# Designing a nanobody against a histidine phosphatase family protein

A tryptophan on a helix marks this site on a histidine phosphatase family protein from Alphaproteobacteria, amid other nonpolar side chains, charged residues and loops. All structures and binding effects here are computed, not measured, and may be mistaken.

Target sequence: MALTLLRHTTPDVAPGICYGRTDLDVVDTFAEEAARVVVSLPRIDRIFSSPLMRCASLADFVGEQTGLSPIRDDRLIEMDFGRWEMQAWGDLPRHELDAWANDFLDARPHGGESVAELTARTRAAIS

Starting nanobody: QVQLQESGGGLVQAGGSLRLSCTASGRGQGLPGMGWFRQAPGKDREFVAAISWSDGSTDNAGSVKGRFTISRDNAKNTVYLQMNSLKPEDTAVYYCAAAFSIEGYSENGYAYWGQGTQVTVSS

Co-folded model of the target and the binder:
């Protein structure tokens, strides 16, 4: 049994913007990007996906090409970055960034999810 | 607090080489990505090269492809920019930057910046 992890294609947001839980759509080049992903994909039997549009769109594309029906799982949603969402990483408050860097696993200066919380729900989804 | 310090800039003749260094200090863990940007007088800051600490993958701006190489030494928390076949157009202040995001070609994605080091390429 093997696990293949895929990152979503380009989201419709300016470069350098922090996002996680925000439900962003994909850009006009989605079909080209998704086709390149499928070409490199090993043989698969099942597809699981975050329900966010950028992830679900890729999963649905792969499902059409492989004859598989993707299963949505909320535990695969990207990290909730709270107040940081939709701001440039370079514009975030310095003291909050430093707090996060000093305690990567447990800190939540943005008010969203810690890395520990994300890890726990993702691990549960994979097992 | 993460702090970045560049070194290695200077004056060099066209066709020459320089190696820039950027040492990160503060919290012991490196950030997911490190990159180099440059700003020529009167121009916007532009991306030069980036490297991921996790897998060592690199990306270079088209204007420096084949001439500049980014590399890292994780034990020293240092990234390097080897600049070969330098041209007068490469004259700029070079900035080291650190990112939390692995999508790191945009300056907006970089949270920490060094003070910059001047590179001047004479004809």
């Amino acid at each position: 049994m093997a696990l293949t992890l895929l990152r979503h294609t380009t989201p419709d947001v300016a470069p350098g913007i922090c996002y996680g839980r925000t439900d962003l759509d994909v850009v006009d080049t989605f079909a080209e990007e998704a086709a390149r992903v499928v070409v490199s994909l090993p043989r698969i039997d099942r597809i699981f996906s975050s329900p966010l549009m950028r992830c679900a769109s890729l999963a649905d594309f792969v499902g059409e090409q492989t004859g598989l029906s993707p299963i949505r799982d909320d535990r695969l949603i990207e990290m909730d970055f709270g107040r940081w969402e939709m701001q440039a990483w370079g514009d975030l408050p310095r003291h909050e960034l430093d707090a996060w860097a000093n305690d990567f696993l447990d800190a939540r200066p943005h008010g969203g999810e810690s890395v520990a919380e994300l890890t726990a729900r993702t691990r549960a989804a994979i097992s | 607090q993460v702090q970045l310090q560049e070194s290695g800039g200077g004056l060099v003749q066209a066709g020459g080489s320089l190696r820039l260094s950027c040492t990160a200090s503060g919290r012991g863990q490196g950030l997911p990505g490190m990159g180099w940007f440059r700003q020529a007088p009167g121009k916007d800051r532009e991306f030069v090269a980036a490297i991921s600490w996790s897998d060592g993958s690199t990306d270079n701006a088209g204007s420096v492809k084949g001439r500049f190489t980014i590399s890292r030494d994780n034990a020293k928390n240092t990234v390097y920019l080897q600049m070969n076949s330098l041209k007068p157009e490469d004259t700029a202040v070079y900035y080291c930057a650190a990112a939390f995001s692995i999508e790191g070609y945009s300056e907006n994605g970089y949270a920490y910046w060094g003070q910059g080091t001047q590179v001047t390429v004479s004809s």

Numbering is sequential along each chain rather than by an antibody scheme. Every change is made in the binder's working design, the best so far. Changed positions 27–33 lie in CDR1, and 100–112 in CDR3.

(1) Problem: Binder Asn108 rests on target Ala88 and forms backbone-to-backbone hydrogen bonds with Trp89 and Gly90. What does N108D do? Solution: Predicted binding is weaker. Asp108 keeps those contacts, but binder Glu103 loses its salt bridge to target Arg7 and hydrogen bond to Tyr19. New contacts from binder Arg27 to target Ala101 and binder Ile102 to Arg7 apparently fail to compensate.

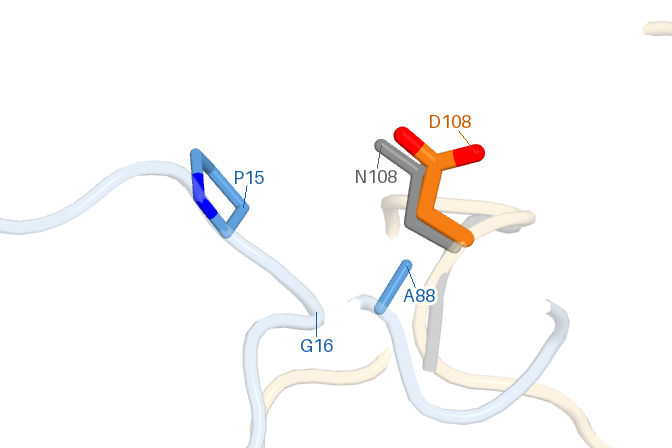
N108D near target Pro15, Gly16 and Ala88, with the old side chain gray, the new orange and target residues blue. These views use one predicted model apiece and draw its polar contacts as dashes; a bond that most other predictions lack is treated as absent in the text.

(2) Problem: Binder Arg27 has no steady contact, Phe100 lies against target Trp89, Leu97 and Trp100, and binder Glu103 engages target Arg7 and Tyr19. How does R27W/F100L/E103L fare? Solution: It is expected to reduce affinity, and no reliable binding arrangement emerges. Losing the ring or the salt bridge could be responsible.

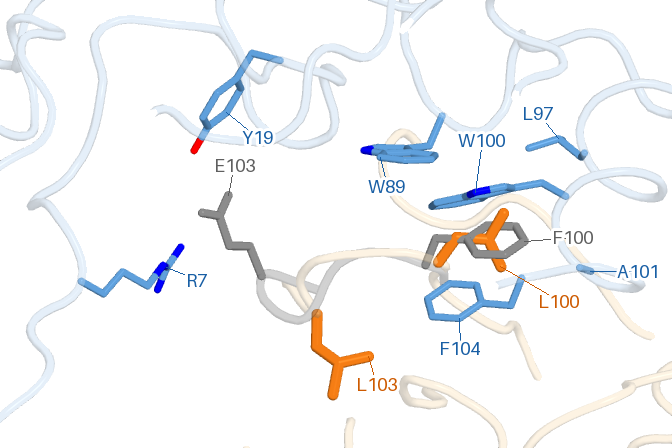
F100L and E103L near target Arg7, Tyr19, Trp89 and Trp100.

(3) Problem: Binder Ala111 touches target Leu97. What follows from A111L? Solution: The variant is less likely to bind, by the model, and its placement is uncertain. Leucine may be too bulky here.

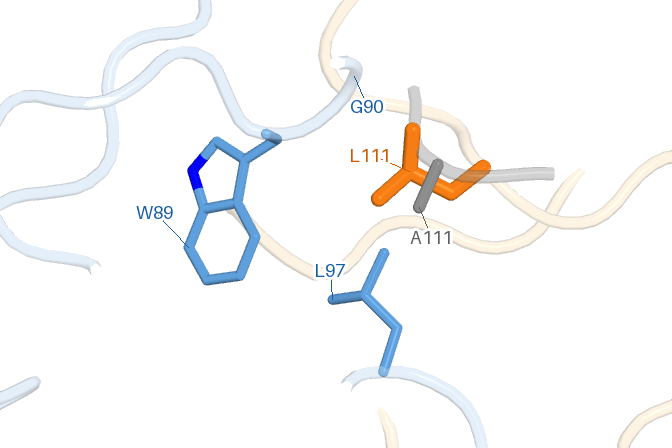
A111L near target Trp89, Gly90 and Leu97.

(4) Problem: Beside Asn108, binder Gly109 grazes target Gly16 and Trp89, and binder Tyr110 grazes target Gly90. Binder Tyr112 leans on target Arg94 and hydrogen-bonds to Asp98. What about N108M/G109L/Y110T/Y112R? Solution: Predicted binding is far weaker, with no dependable complex. Arg112 might repel target Arg94, but no change is isolated.

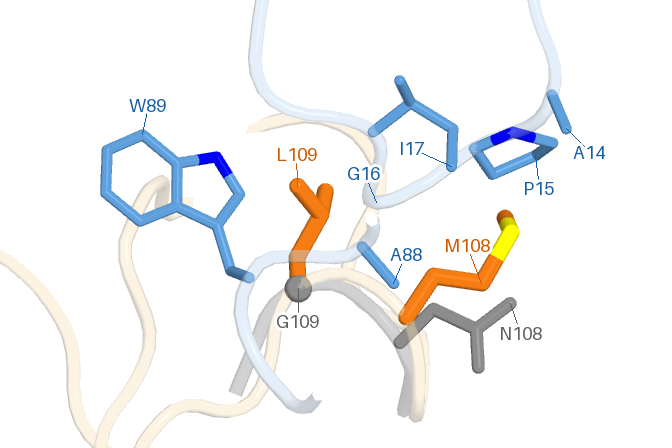
N108M and G109L overlaid on the earlier pose, near target Gly16, Ala88 and Trp89.

(5) Problem: N108V/Y110N/A111Q replaces binder residues touching target Ala88, Trp89, Gly90 and Leu97. What happens? Solution: It is expected to reduce affinity greatly. The model cannot place this variant confidently; a long, polar glutamine facing Leu97 is one possible cause.

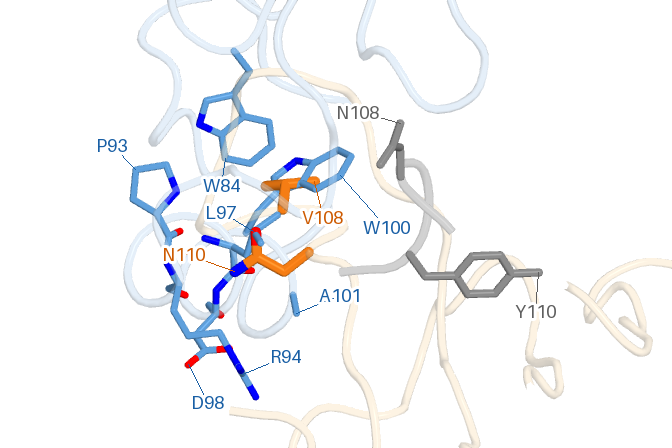
N108V and Y110N overlaid on the earlier pose, with target Trp84, Arg94 and Leu97.

(6) Problem: Binder Tyr112 contacts target Arg94 and Asp98. How does Y112D compare? Solution: Binding is far less likely, by the model, and no clear arrangement emerges. Aspartate lacks the ring's packing surface and may repel Asp98.

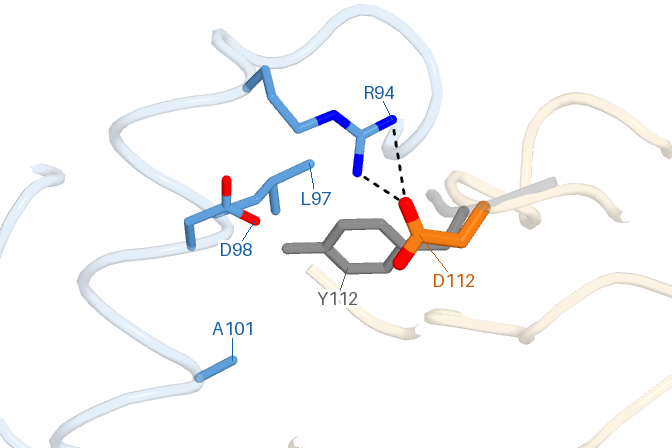
Y112D near target Arg94, Leu97 and Asp98.

(7) Problem: Binder Gly109 only brushes target Gly16 and Trp89. What does G109R do? Solution: Predicted binding is much weaker, with no trustworthy placement. There may be too little room for a long, charged side chain.

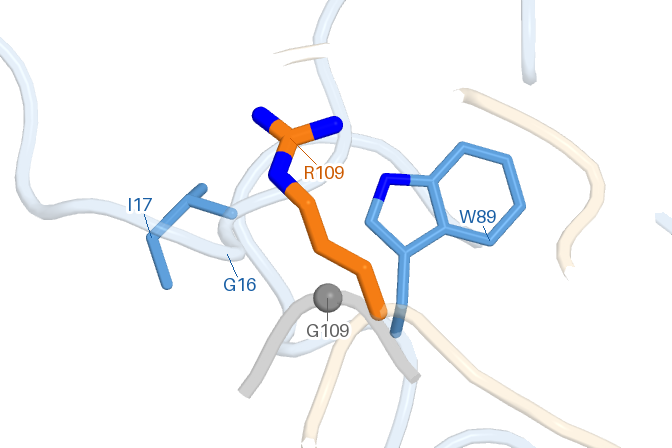
G109R near target Gly16, Ile17 and Trp89.

(8) Problem: Binder Phe100 nestles against target Trp89, Leu97 and Trp100. What is the effect of F100N? Solution: It is expected to reduce affinity sharply, and the complex becomes uncertain. Small, polar asparagine probably cannot cover this hydrophobic patch.

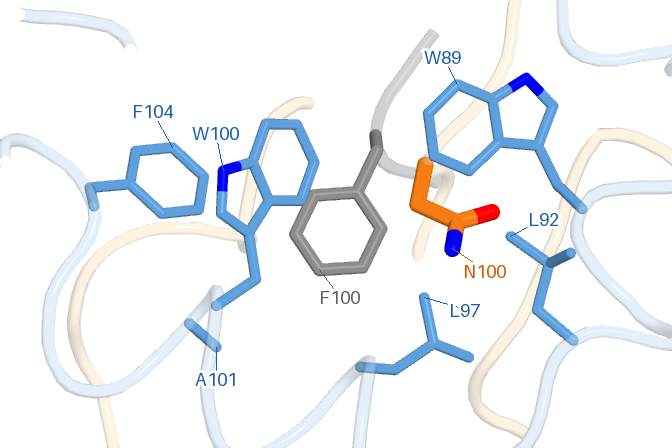
F100N overlaid on the earlier pose, near target Trp89, Leu97 and Trp100.

(9) Problem: Binder Asn108 touches target Ala88 and bonds to the Trp89 and Gly90 backbone. What about N108H? Solution: Predicted binding is about the same, so the working design stays. His108 loses the Ala88 contact but keeps the backbone bonds, suggesting that these matter more.

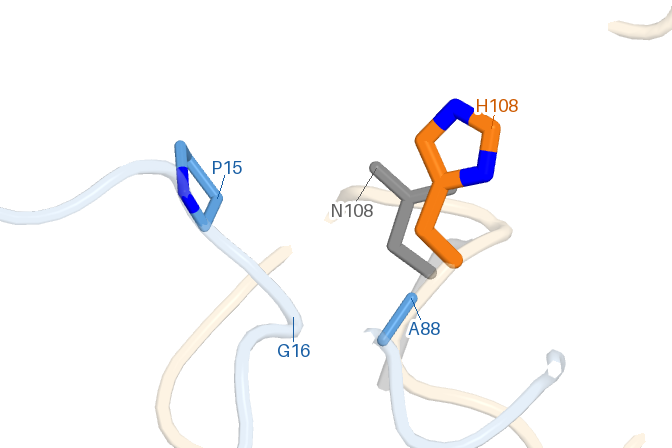
N108H near target Pro15, Gly16 and Ala88.

(10) Problem: Binder Gly33 and Ile102 lack steady contacts, Gly109 skims target Gly16 and Trp89, and binder Tyr112 meets target Arg94 and Asp98. How does G33L/I102D/G109A/Y112F fare? Solution: It is expected to enhance affinity and becomes the working design. Phe112 gives up the Asp98 hydrogen bonds and lies against target Arg94 and Leu97, while binder Val2 gains a backbone hydrogen bond to Asp98. The other changed residues gain no contacts. Better nonpolar packing may help, though no single change can be credited.

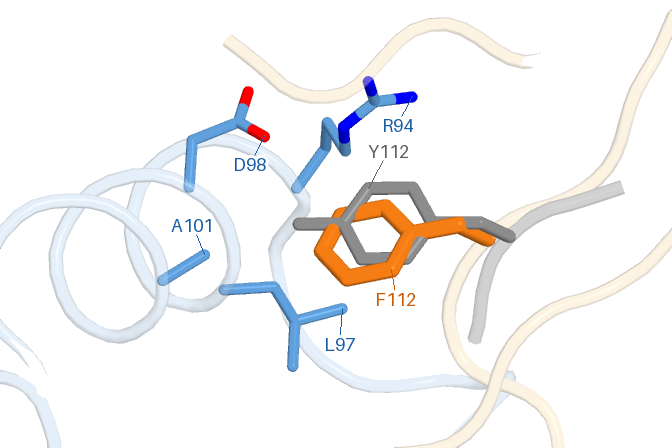
Y112F near target Arg94, Leu97 and Asp98.

(11) Problem: Binder Gly28 has no steady contact, Phe100 covers the hydrophobic patch, Glu103 pairs with target Arg7, and binder Phe112 meets target Arg94 and Leu97. What does G28V/F100L/E103W/F112D do? Solution: Predicted binding is far weaker, without a reliable complex. Losing both phenylalanine rings and the salt bridge plausibly contributes.

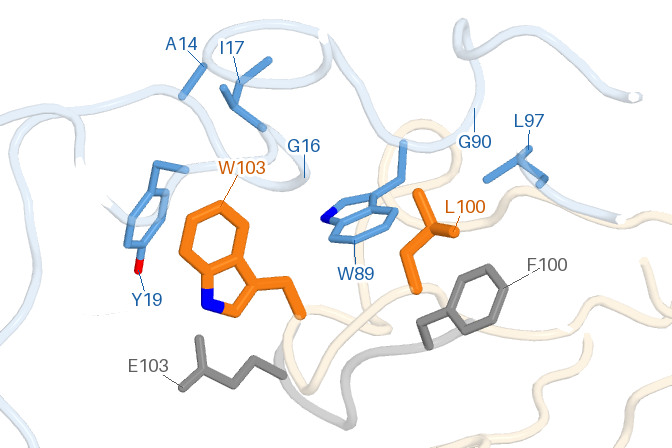
E103W and F100L overlaid on the earlier pose, near target Gly16, Tyr19 and Trp89.

(12) Problem: Binder Tyr105 and Glu107 lack steady contacts, while Asn108 touches target Gly16 and Ala88 alongside its backbone bonds. What follows from Y105R/E107P/N108R? Solution: Binding is more likely, by the model, and the changes are carried forward. Arg108 loses Gly16, keeps the rest and adds a salt bridge to target Asp91. That pairing may help, as may proline stiffening the loop.

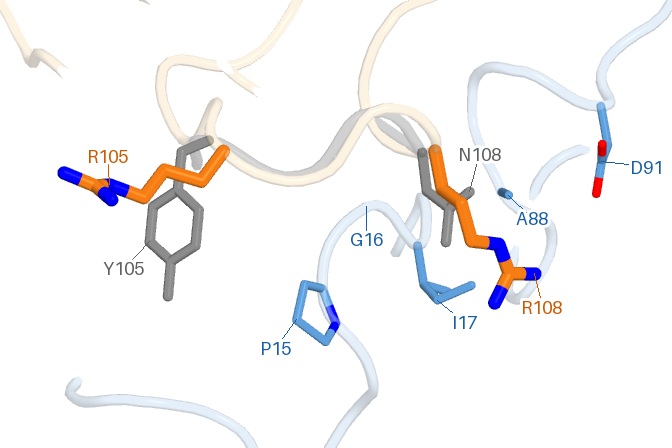
N108R and Y105R with target Gly16, Ala88 and Asp91.

(13) Problem: Binder Pro32 makes no lasting target contact. What does P32I do? Solution: Predicted binding is stronger, and the change is kept. Ile32 has no steady contact either, but binder Gln29 now hydrogen-bonds to the backbone of target Ala101 and Phe104 and rests against Phe104. Removing proline may let CDR1 settle onto the target.

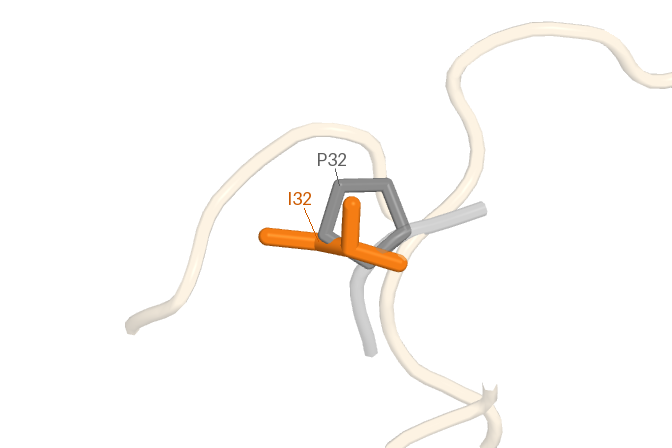
P32I, with no target residue close enough to draw.

(14) Problem: Binder Gln29 holds target Ala101 and Phe104, and binder Glu103 now bonds to the target's Gly16 backbone. Binder Arg108 retains its Ala88 contact and backbone bonds, and Phe112 meets target Arg94 and Leu97. What about Q29D/E103D/R108N/F112Y? Solution: It is expected to reduce affinity. Asp103, Asn108 and Tyr112 all add contacts, but Asp29 keeps only its packing against Phe104, and binder Phe100 loses target Ala101. The lost CDR1 hydrogen bonds may outweigh the gains.

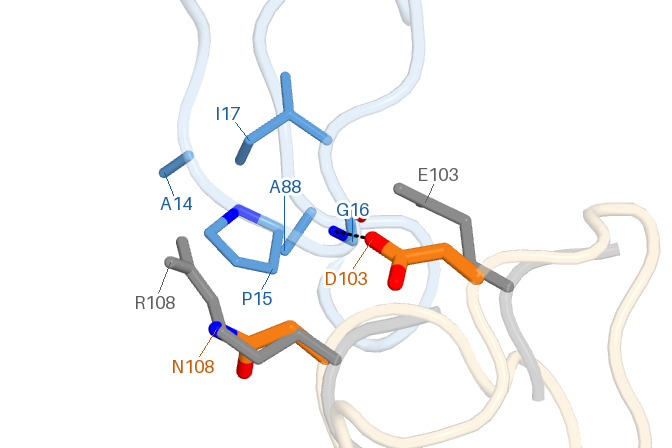
R108N and E103D near target Pro15, Gly16 and Ala88.

(15) Problem: Binder Tyr110 lightly touches target Trp89 and Gly90. How does Y110N fare? Solution: Binding is much less likely, by the model, with no convincing placement. The slight contacts do not explain this; the ring may support the shape of CDR3.

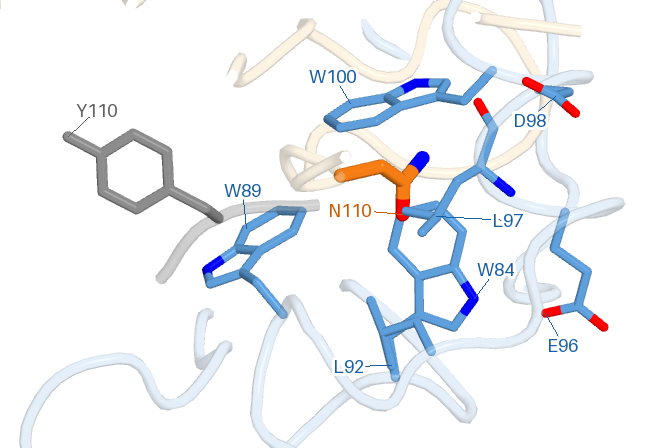
Y110N overlaid on the earlier pose, with target Trp84, Trp89 and Leu97.

(16) Problem: G28I/A109F/Y110S replaces a binder glycine grazing target Ala101, an alanine grazing Gly16 and Trp89, and a tyrosine grazing Trp89 and Gly90. What happens? Solution: Predicted binding is far weaker, and the arrangement is unresolved. Crowding at 109 or losing Tyr110 would each fit earlier variants.

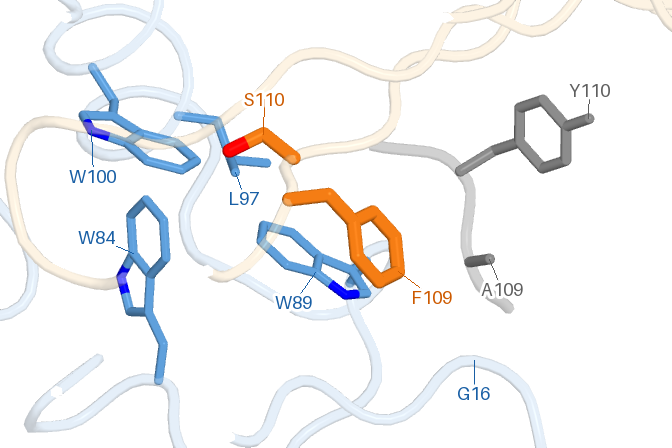
A109F and Y110S overlaid on the earlier pose, with target Gly16, Trp89 and Leu97.

(17) Problem: Binder Arg108 rests on target Ala88 and bonds to the Trp89 and Gly90 backbone. What does R108Y do? Solution: It is expected to reduce affinity greatly. Tyr108 has no steady contact, even through its backbone. Since histidine is tolerated in the starting design, the larger ring may be what disrupts the pairing.

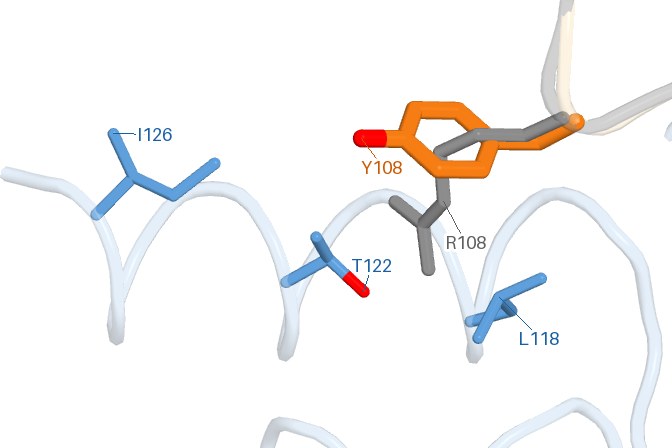
R108Y, with the old binder overlaid on the new pose, near target Leu118, Thr122 and Ile126.

(18) Problem: Q29V/R108Y/Y110M/F112Q replaces binder residues touching target Ala101 and Phe104, the Ala88–Gly90 stretch, and Arg94 and Leu97. How does it compare? Solution: Binding is far less likely, by the model, and no credible complex emerges. R108Y alone is already damaging, and the other changes may add to that.

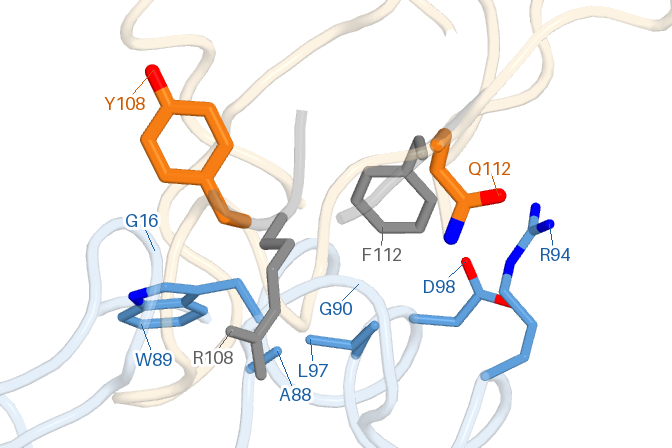
R108Y and F112Q overlaid on the earlier pose, near target Ala88, Arg94 and Leu97.

The best design is variant 13, carrying P32I/G33L/I102D/Y105R/E107P/N108R/G109A/Y112F. Its predicted binding is far stronger than the start's, and its interface is modelled with confidence.

Final sequence: QVQLQESGGGLVQAGGSLRLSCTASGRGQGLILMGWFRQAPGKDREFVAAISWSDGSTDNAGSVKGRFTISRDNAKNTVYLQMNSLKPEDTAVYYCAAAFSDEGRSPRAYAFWGQGTQVTVSS

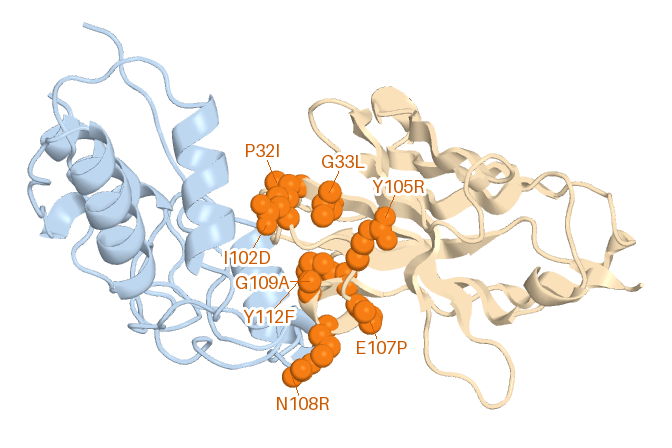
The final complex, with the target pale blue, the binder pale orange and side chains that differ from the start as orange spheres.

The predictions favor aromatic rings at binder positions 100 and 112: phenylalanine at 100 covers target Trp89, Leu97, Trp100, Ala101 and Phe104, and at 112 it meets Arg94 and Leu97. Between them, they favor small residues at 109 and 111, tyrosine at 110, and a residue at 108, such as arginine, that preserves backbone bonding to target Trp89 and Gly90.

Around this core, the favored design has binder Asp102 forming a salt bridge with target Arg7, and binder Gln29 bonding to the target backbone, apparently helped by isoleucine at 32. The predictions argue against small polar replacements for the rings at 100, 110 and 112, bulk at 109 or 111, and aspartate or tyrosine at 108.